# Fitting an antibody to the helices of a hemerythrin-like protein

A glutamate sits in the middle of a helical face on this target, a hemerythrin-like domain-containing protein from Pseudomonadota. Around it, charged side chains alternate with patches of leucine, methionine and tyrosine. The binder is an antibody Fv whose heavy chain starts out hydrogen-bonded to that glutamate.

Target sequence: MQKTSELIWQDAQHQVLFEILDDIRKPDSGTAVIQRLLEYTQTHFTLEERYMELVNFPGREVHIRAHDHFRDEIEKLLMHDQQYDALFMGVISTYLTEWLKRHVLGIDKDLEAFILASSVK

Starting design: VH: EVQLVESGAEVKKPGSSVKVSCKASGYTSNRYIDHWVRQAPGQGLEWMGGILPRRGIAYYAQKFQGRVTITADESTSTAYMELSSLRSEDTAVYYCARWVYINIQLDFVWGQGTTVTVSS VL: QSALTQPASVSGSLGQSVTISCTGTSSDVGRLNLVSWYQQHPGKAPNLMIYESSRSSGVSNRFSGSKSGNTASLTISGLQAEDEADYYCSSDAKKDPYVFGGGTKLTVL

Computed backbone of the complex, before any changes:
């Protein structure tokens, strides 16, 4: 994935998320990779949400709702008690990857700019 | 400051169940995942499972699937771990733990541990 | 899938450096696996020291983490008496999202 942020930690964490999403489509993936995606998503989104608090980010509520949407999609996958086939996992990986691209290149840029302008960076 | 406080020590008979609680205080959020890890005397750490309190979604280590149930009560900031069909080899210290950010630094905060002794 | 392998013990003298290894398969300790390190003193809960290459809150810069191939390493420089403890690695392995290594007892001579 191309560079997504001038914040070194944010870009690095974005790249990890995209790599986990690529792992979902691999032939021998299982529920463990979805659990790994959930775990790392919480690590990444929680850090962004902490920054939003620290910098008094005015878009905080809208941004958290976007994060919750992505969390919801992962949680739906974990709520199923059956194994998904490779075709479905490929479709889901593509869907989540495209959603994440729009998020990190969209509203994340507003957060990035606000953090860079702050004393917290 | 986030603190995790676990329920007190338990002495149990083989075949029974134990339920350990873990109450979070300080900065709390339903977006943190609560984890359960045990450690038998003189042994290493063993992950048992975790839960996302926001939706009550629990997931378990393969070894414990079917014997462990992890739940959460978001209104009291308390997670619970119940282990059934206890055996002597389940004698251990049971920890809850949680990933949190202290400022912008990641930490994995642990409860004090609950000693569960299984003996006849 | 095999557990994370750590040496059972390592030792070093005051002021020296030691490295503790954590080795697994490419599915357990690979480029995409997220490795963490914990310190545990006797009778106490573990403490997070390192997540990937980042130190946890309050952790001395004498502690550093790295990963090469399928081996993660914890390096402790300037050994002090209080560094004597058990050290565990953890990774998001293929079977489970968390697997701990067997632990390494560090003795400071």
């Amino acid at each position: 994935m191309q560079k997504t942020s001038e914040l070194i930690w944010q870009d690095a964490q974005h790249q990890v998320l995209f790599e986990i999403l690529d792992d979902i489509r691999k032939p021998d993936s299982g529920t463990a990779v979805i659990q790994r995606l959930l775990e790392y998503t919480q690590t990444h989104f929680t850090l962004e949400e902490r920054y939003m608090e620290l910098v008094n980010f005015p878009g905080r509520e809208v941004h958290i709702r976007a994060h919750d949407h992505f969390r919801d999609e992962i949680e739906k996958l974990l709520m199923h008690d059956q194994q998904y086939d490779a075709l479905f996992m490929g479709v889901i990986s593509t869907y989540l990857t495209e959603w994440l691209k729009r998020h990190v290149l969209g509203i994340d840029k507003d957060l990035e700019a606000f953090i860079l302008a702050s004393s917290v960076k | 400051e986030v603190q995790l406080v676990e329920s007190g020590a338990e002495v149990k008979k083989p075949g029974s169940s134990v339920k350990v609680s873990c109450k979070a205080s300080g900065y709390t959020s339903n977006r943190y995942i609560d984890h359960w890890v045990r450690q038998a005397p003189g042994q290493g750490l063993e992950w048992m499972g975790g839960i996302l309190p926001r939706r009550g979604i629990a997931y378990y280590a393969q070894k414990f699937q079917g014997r462990v149930t992890i739940t959460a009560d978001e209104s009291t900031s308390t997670a619970y771990m119940e282990l059934s069909s206890l055996r002597s080899e389940d004698t251990a210290v049971y920890y809850c733990a949680r990933w949190v950010y202290i400022n912008i630094q990641l930490d994995f905060v642990w409860g004090q541990g609950t000693t569960v002794t299984v003996s006849s | 899938q095999s557990a994370l392998t750590q040496p059972a013990s390592v030792s070093g003298s005051l002021g020296q450096s030691v490295t503790i290894s954590c080795t697994g398969t490419s599915s357990d300790v690979g480029r995409l696996n997220l490795v963490s390190w914990y310190q545990q003193h006797p009778g106490k809960a573990p403490n997070l020291m390192i997540y990937e290459s980042s130190r946890s809150s309050g952790v001395s810069n004498r502690f550093s983490g790295s990963k090469s191939g399928n081996t993660a390493s914890l390096t402790i420089s300037g050994l002090q008496a209080e560094d004597e403890a058990d050290y565990y690695c953890s990774s998001d392995a293929k079977k489970d999202p968390y697997v701990f290594g067997g632990g390494t007892k560090l003795t400071v001579l």

All structures and binding effects here are model predictions, so experiments might tell a different story. Numbering runs sequentially along each chain rather than following an antibody scheme. Binder residues are marked heavy or light, and unmarked residues, such as the central glutamate E39, belong to the target.

## The loops facing Y40 and R50

In round 1, when light L34Q is introduced into the starting design, predicted binding improves. This CDR-L1 position rests against target Y40 both before and after, so the contacts do not explain the gain. A polar amide may simply suit the surroundings better than leucine does. The mutation is carried forward.

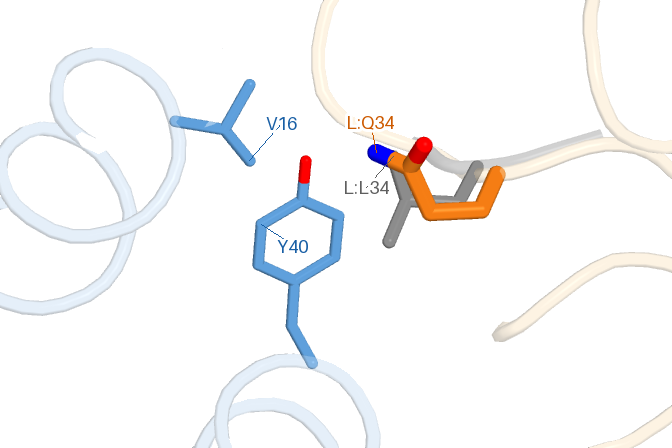
Light L34Q beside target V16 and Y40, with the old side chain gray, the new one orange and target residues blue. Only one of the repeated predictions is pictured each time, with dashes for its possible hydrogen bonds; only those that persist from model to model count as bonds in the text.

In round 2, when heavy N103G is applied, contact with the target should persist essentially unchanged. This CDR-H3 residue hydrogen-bonds to target R50 through its backbone, which glycine can also do. That probably makes the side chain dispensable here, though the best design so far keeps its asparagine.

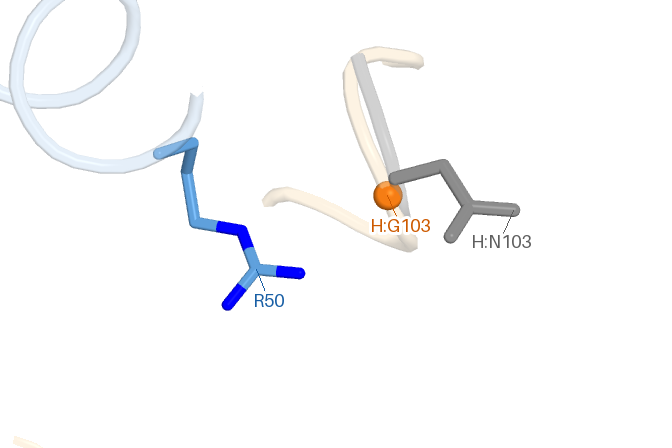
Heavy N103G beside target R50.

## The heavy chain, from the acidic helix to L47

Round 3 brings heavy R54Y, and assuming the binder acquires it, the complex is predicted to be more stable. In CDR-H2, the arginine lies against target D68 and forms salt bridges with D72 and E75. Tyrosine instead leans on D68 and R71 and hydrogen-bonds to D72. A neutral ring may fit this mixture of charges well, and heavy N103 also gains a hydrogen bond to R50. The tyrosine is kept.

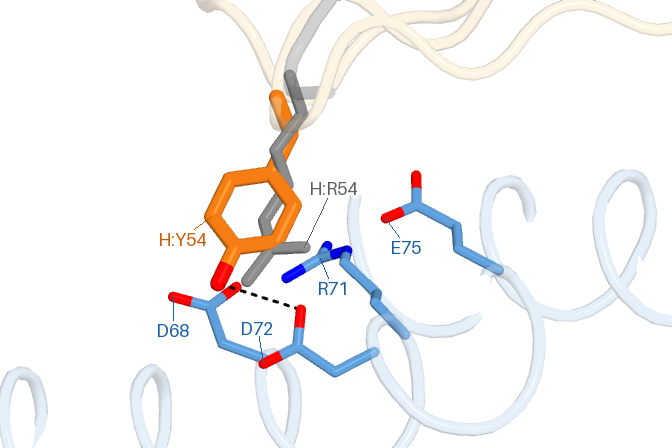
Heavy R54Y among target D68, R71, D72 and E75.

In round 4, the heavy Y32N + heavy Y101L variant's modelled binding falls far below that of the best design so far. Beforehand, heavy Y32 touches target T46, while heavy Y101 covers T46, L47 and R50 and hydrogen-bonds to the backbone of T43. The variant cannot be placed reliably, so its contacts are unknown. Losing the aromatic surfaces is a plausible cause, but neither mutation can be singled out.

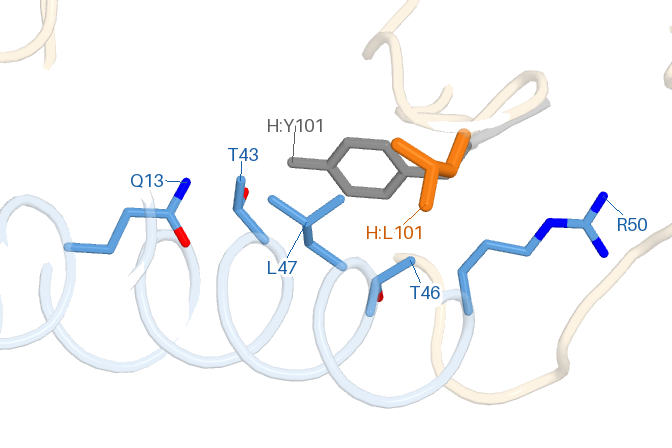
Heavy Y101L with target T43, T46, L47 and R50.

Round 5's variant, heavy R55M + heavy Y59F, is expected to bind less tightly than the best design so far. Methionine touches target E75 and M79 but gives up the arginine's salt bridge to D72. Phenylalanine, lacking a hydroxyl, loses the hydrogen bond to E39 and settles against Q35 and L78. The new nonpolar contacts apparently do not repay the combined polar losses.

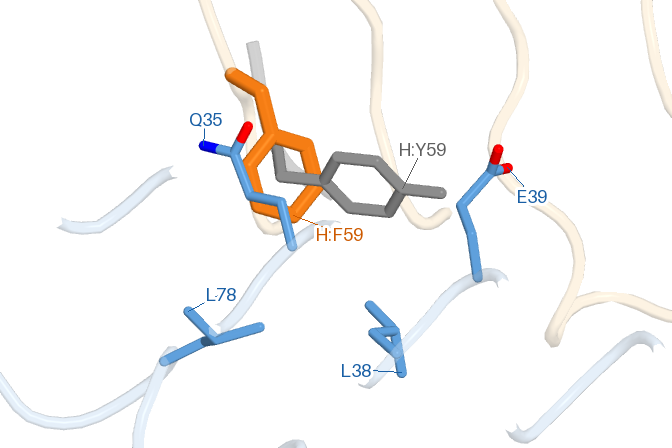
Heavy Y59F with target Q35, L38, E39 and L78.

## R36 and the flanking helices

Here's what light D92H does in round 6: it sharply lowers predicted affinity. The CDR-L3 aspartate holds target R36 with a salt bridge and a backbone hydrogen bond, whereas histidine merely rests against it. Hydrogen bonds from heavy H35 to E39 and from heavy Y54 to D72 also disappear, suggesting that the disturbance spreads across the interface.

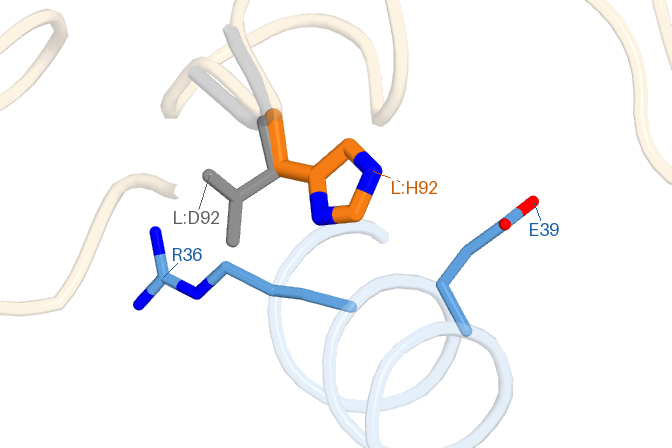
Light D92H beside target R36 and E39.

In round 7, when heavy Y54G + light L32Y is introduced into the best design so far, computed binding declines. Glycine has no side chain to replace the ring's contacts with target D68, R71 and D72. Light Y32 reaches I20 and hydrogen-bonds to D23, but loses the leucine's contacts with E19 and R36. Either change could account for the decline.

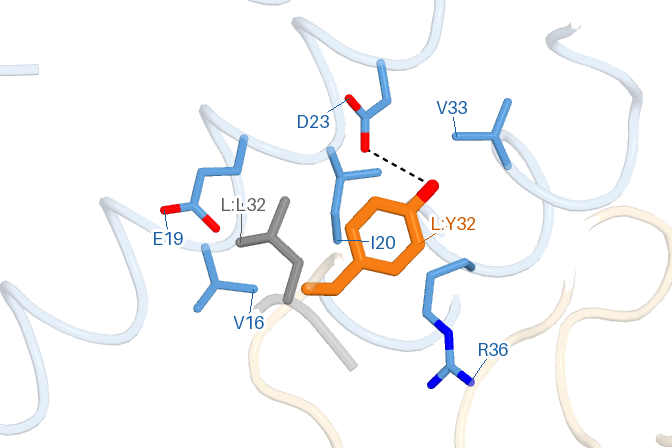
Light L32Y with target E19, I20, D23 and R36.

In round 8, when heavy I57L is applied, the hold on the target should weaken. Isoleucine nestles against target E75, L78 and M79. Leucine, the same size but branched farther from the backbone, no longer meets M79, and the bond from heavy H35 to E39 is lost too. Shape seems to matter at this hydrophobic patch.

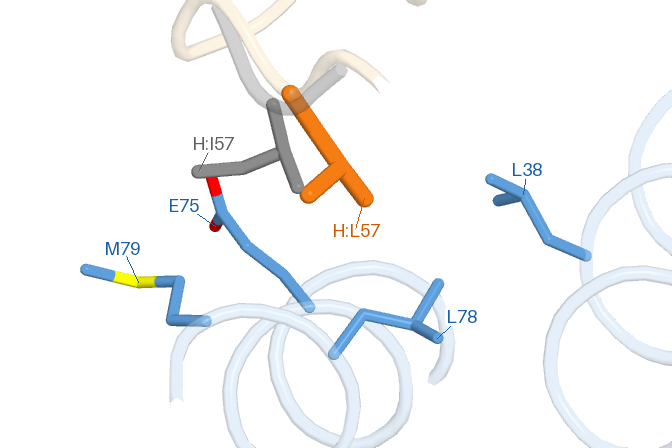
Heavy I57L with target L38, E75, L78 and M79.

## E39 and the acidic patches on either side

Round 9 pairs heavy H35K + light R31N, and with both, the complex is predicted to be much less stable. Lysine turns the histidine's hydrogen bond to target E39 into a salt bridge, while asparagine abandons the arginine's salt bridge to E19 and finds no lasting partner. Heavy Y54 also loses R71 and D72. The mutations' effects cannot be separated, but a new charge pair is no guarantee of a gain.

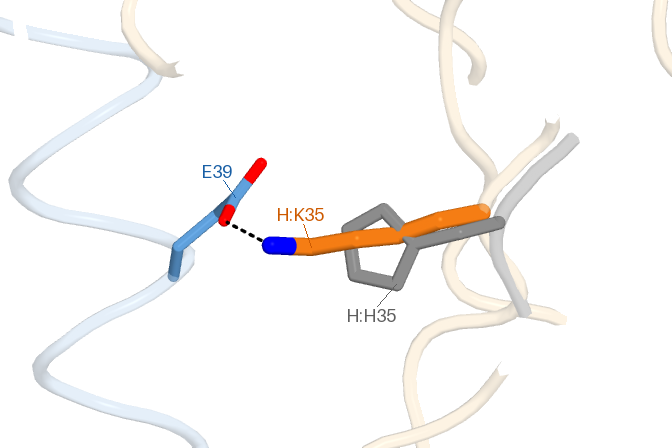
Heavy H35K beside target E39.

In round 10, the heavy Y59R variant underperforms the best design so far in predicted binding. Tyrosine spans target Q35, L38 and E39 and hydrogen-bonds to the glutamate. Arginine engages only Q35, despite a charge that could complement E39. Heavy I33 and heavy H35 lose touch with E39 as well, so a looser fit around that residue may be the cause.

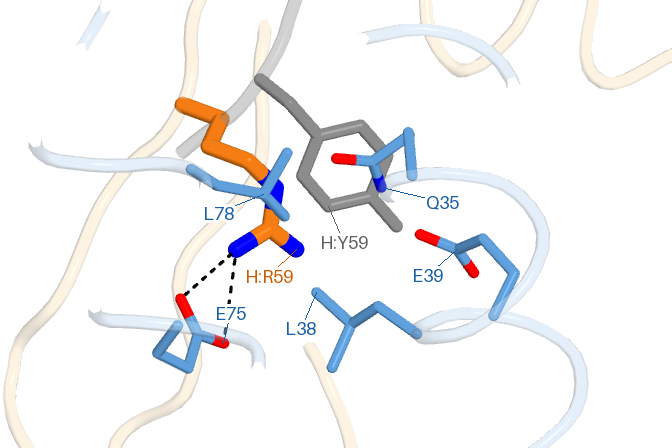
Heavy Y59R with target Q35, L38 and E39.

Round 11's variant, heavy Y54K, is computed to bind far less tightly than the best design so far. Lysine only grazes target D68, replacing neither the ring's contact with R71 nor its hydrogen bond to D72. Farther away, heavy Y101 slips off R50. Positive charge alone appears insufficient for this acidic patch.

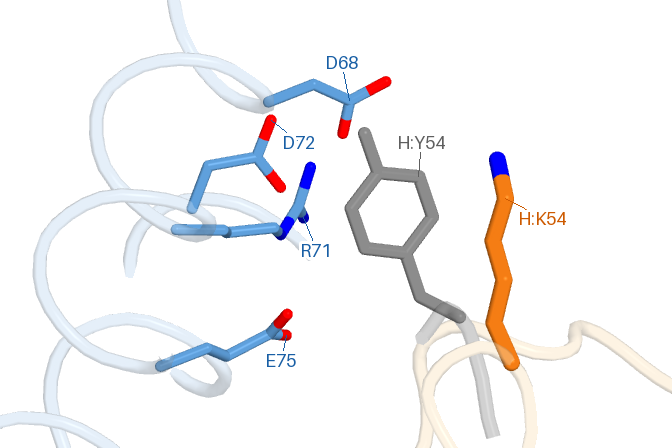
Heavy Y54K among target D68, R71, D72 and E75.

## Along the helix from Q35 to Y51

Here's what light Q34E + light P97T does in round 12: it greatly lowers expected affinity. Light Q34 normally sits against target Y40, and light P97 against Q35 and R36. No trustworthy bound arrangement emerges for the variant, so there are no new contacts to compare. Placing a charge beside Y40 could be costly, as could removing proline's restraint on CDR-L3.

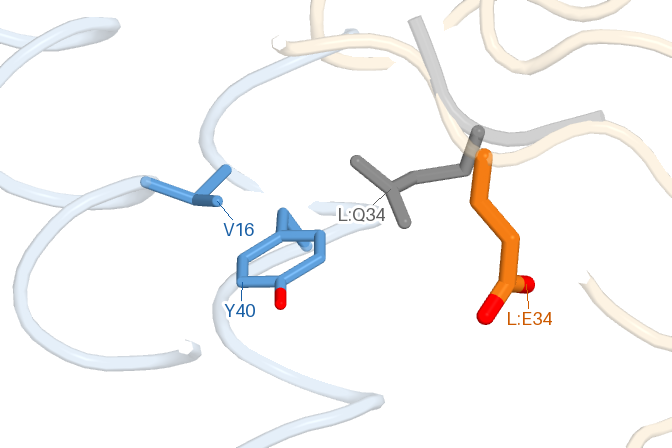
Light Q34E near target V16 and Y40, with the variant laid onto the earlier design's pose.

In round 13, when heavy I104V + light D92Y is introduced into the best design so far, predicted binding improves. The smaller valine retains isoleucine's contacts with target L47 and Y51. Tyrosine surrenders the salt bridge to R36 but still lies against that residue, and it adds a hydrogen bond to E39. Elsewhere, heavy R31 gains salt bridges to D72 and E75. The new link to E39 may help, although the gain belongs to the pair, and both mutations are carried forward.

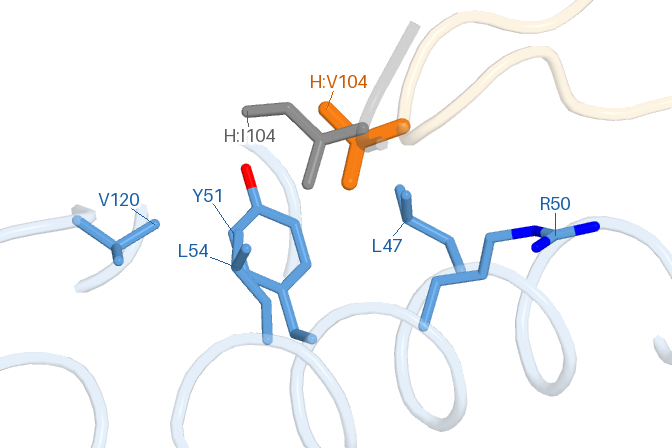
Heavy I104V with target L47, R50 and Y51.

In round 14, when light Y92H is applied, binding should weaken markedly. Histidine touches target R36 and E39 but lacks tyrosine's hydrogen bond to the glutamate, and heavy H35 again loses its own. Together with round 6, this suggests that the position needs a specific polar partner: aspartate finds R36, tyrosine finds E39, and histidine bonds to neither.

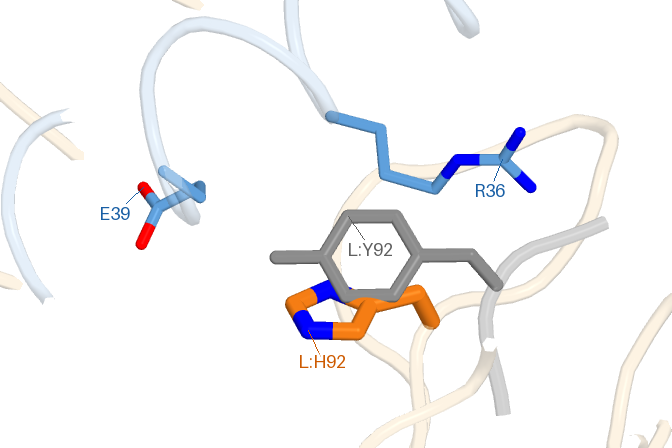
Light Y92H beside target R36 and E39.

## CDR-H2 against D72 and E75

Round 15 brings heavy Y54R, and with it the complex is predicted to be about as stable as before. By now the tyrosine only brushes target D72 and E75, while arginine forms salt bridges with both. Heavy N103, however, loses its backbone hydrogen bond to R50. Tyrosine's advantage in round 3 therefore seems to depend on the rest of the interface. With no clear gain from reverting, tyrosine stays.

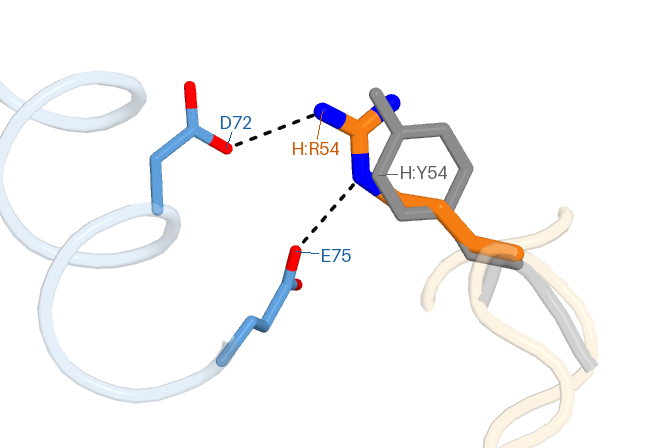
Heavy Y54R beside target D72 and E75.

## What this surface wants from a binder

The best design overall carries heavy R54Y + heavy I104V + light L34Q + light D92Y. Its predicted binding is far better than the starting design's, and its interface is modelled with confidence.

Final design: VH: EVQLVESGAEVKKPGSSVKVSCKASGYTSNRYIDHWVRQAPGQGLEWMGGILPYRGIAYYAQKFQGRVTITADESTSTAYMELSSLRSEDTAVYYCARWVYINVQLDFVWGQGTTVTVSS VL: QSALTQPASVSGSLGQSVTISCTGTSSDVGRLNQVSWYQQHPGKAPNLMIYESSRSSGVSNRFSGSKSGNTASLTISGLQAEDEADYYCSSYAKKDPYVFGGGTKLTVL

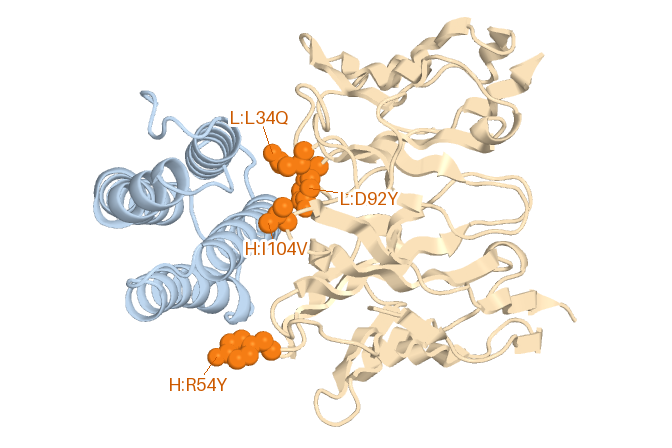
The whole final complex, with the target pale blue, the binder pale orange and side chains that differ from the start as orange spheres.

At the center, the predictions favor surrounding target E39 with aromatic hydrogen-bond donors, here heavy H35, heavy W99, light Y92 and light Y98. Nearby, glutamine is preferred to leucine at light 34, where it ends up against Y40 and bonded to R36. Along the same helix, heavy Y101 covers the stretch from T43 to R50, and a branched hydrophobic residue at heavy 104 meets L47 and Y51.

On the flanks, the favored design answers acids with arginines: heavy R31 and heavy R55 face D72 and E75, while light R31 faces E19 and D23. Isoleucine at heavy 57 suits L78 and M79, tyrosine is preferred at heavy 59, and heavy 54 accepts tyrosine or arginine in the final setting.

The predictions argue against histidine at light 92, lysine at heavy 54, leucine at heavy 57 and arginine at heavy 59. Evidence from paired mutations alone also urges caution about replacing heavy Y32, heavy Y101, light P97, heavy R55 or light R31. Watch the hydrogen bond between heavy H35 and target E39, too, since every variant that loses it is predicted to bind less well.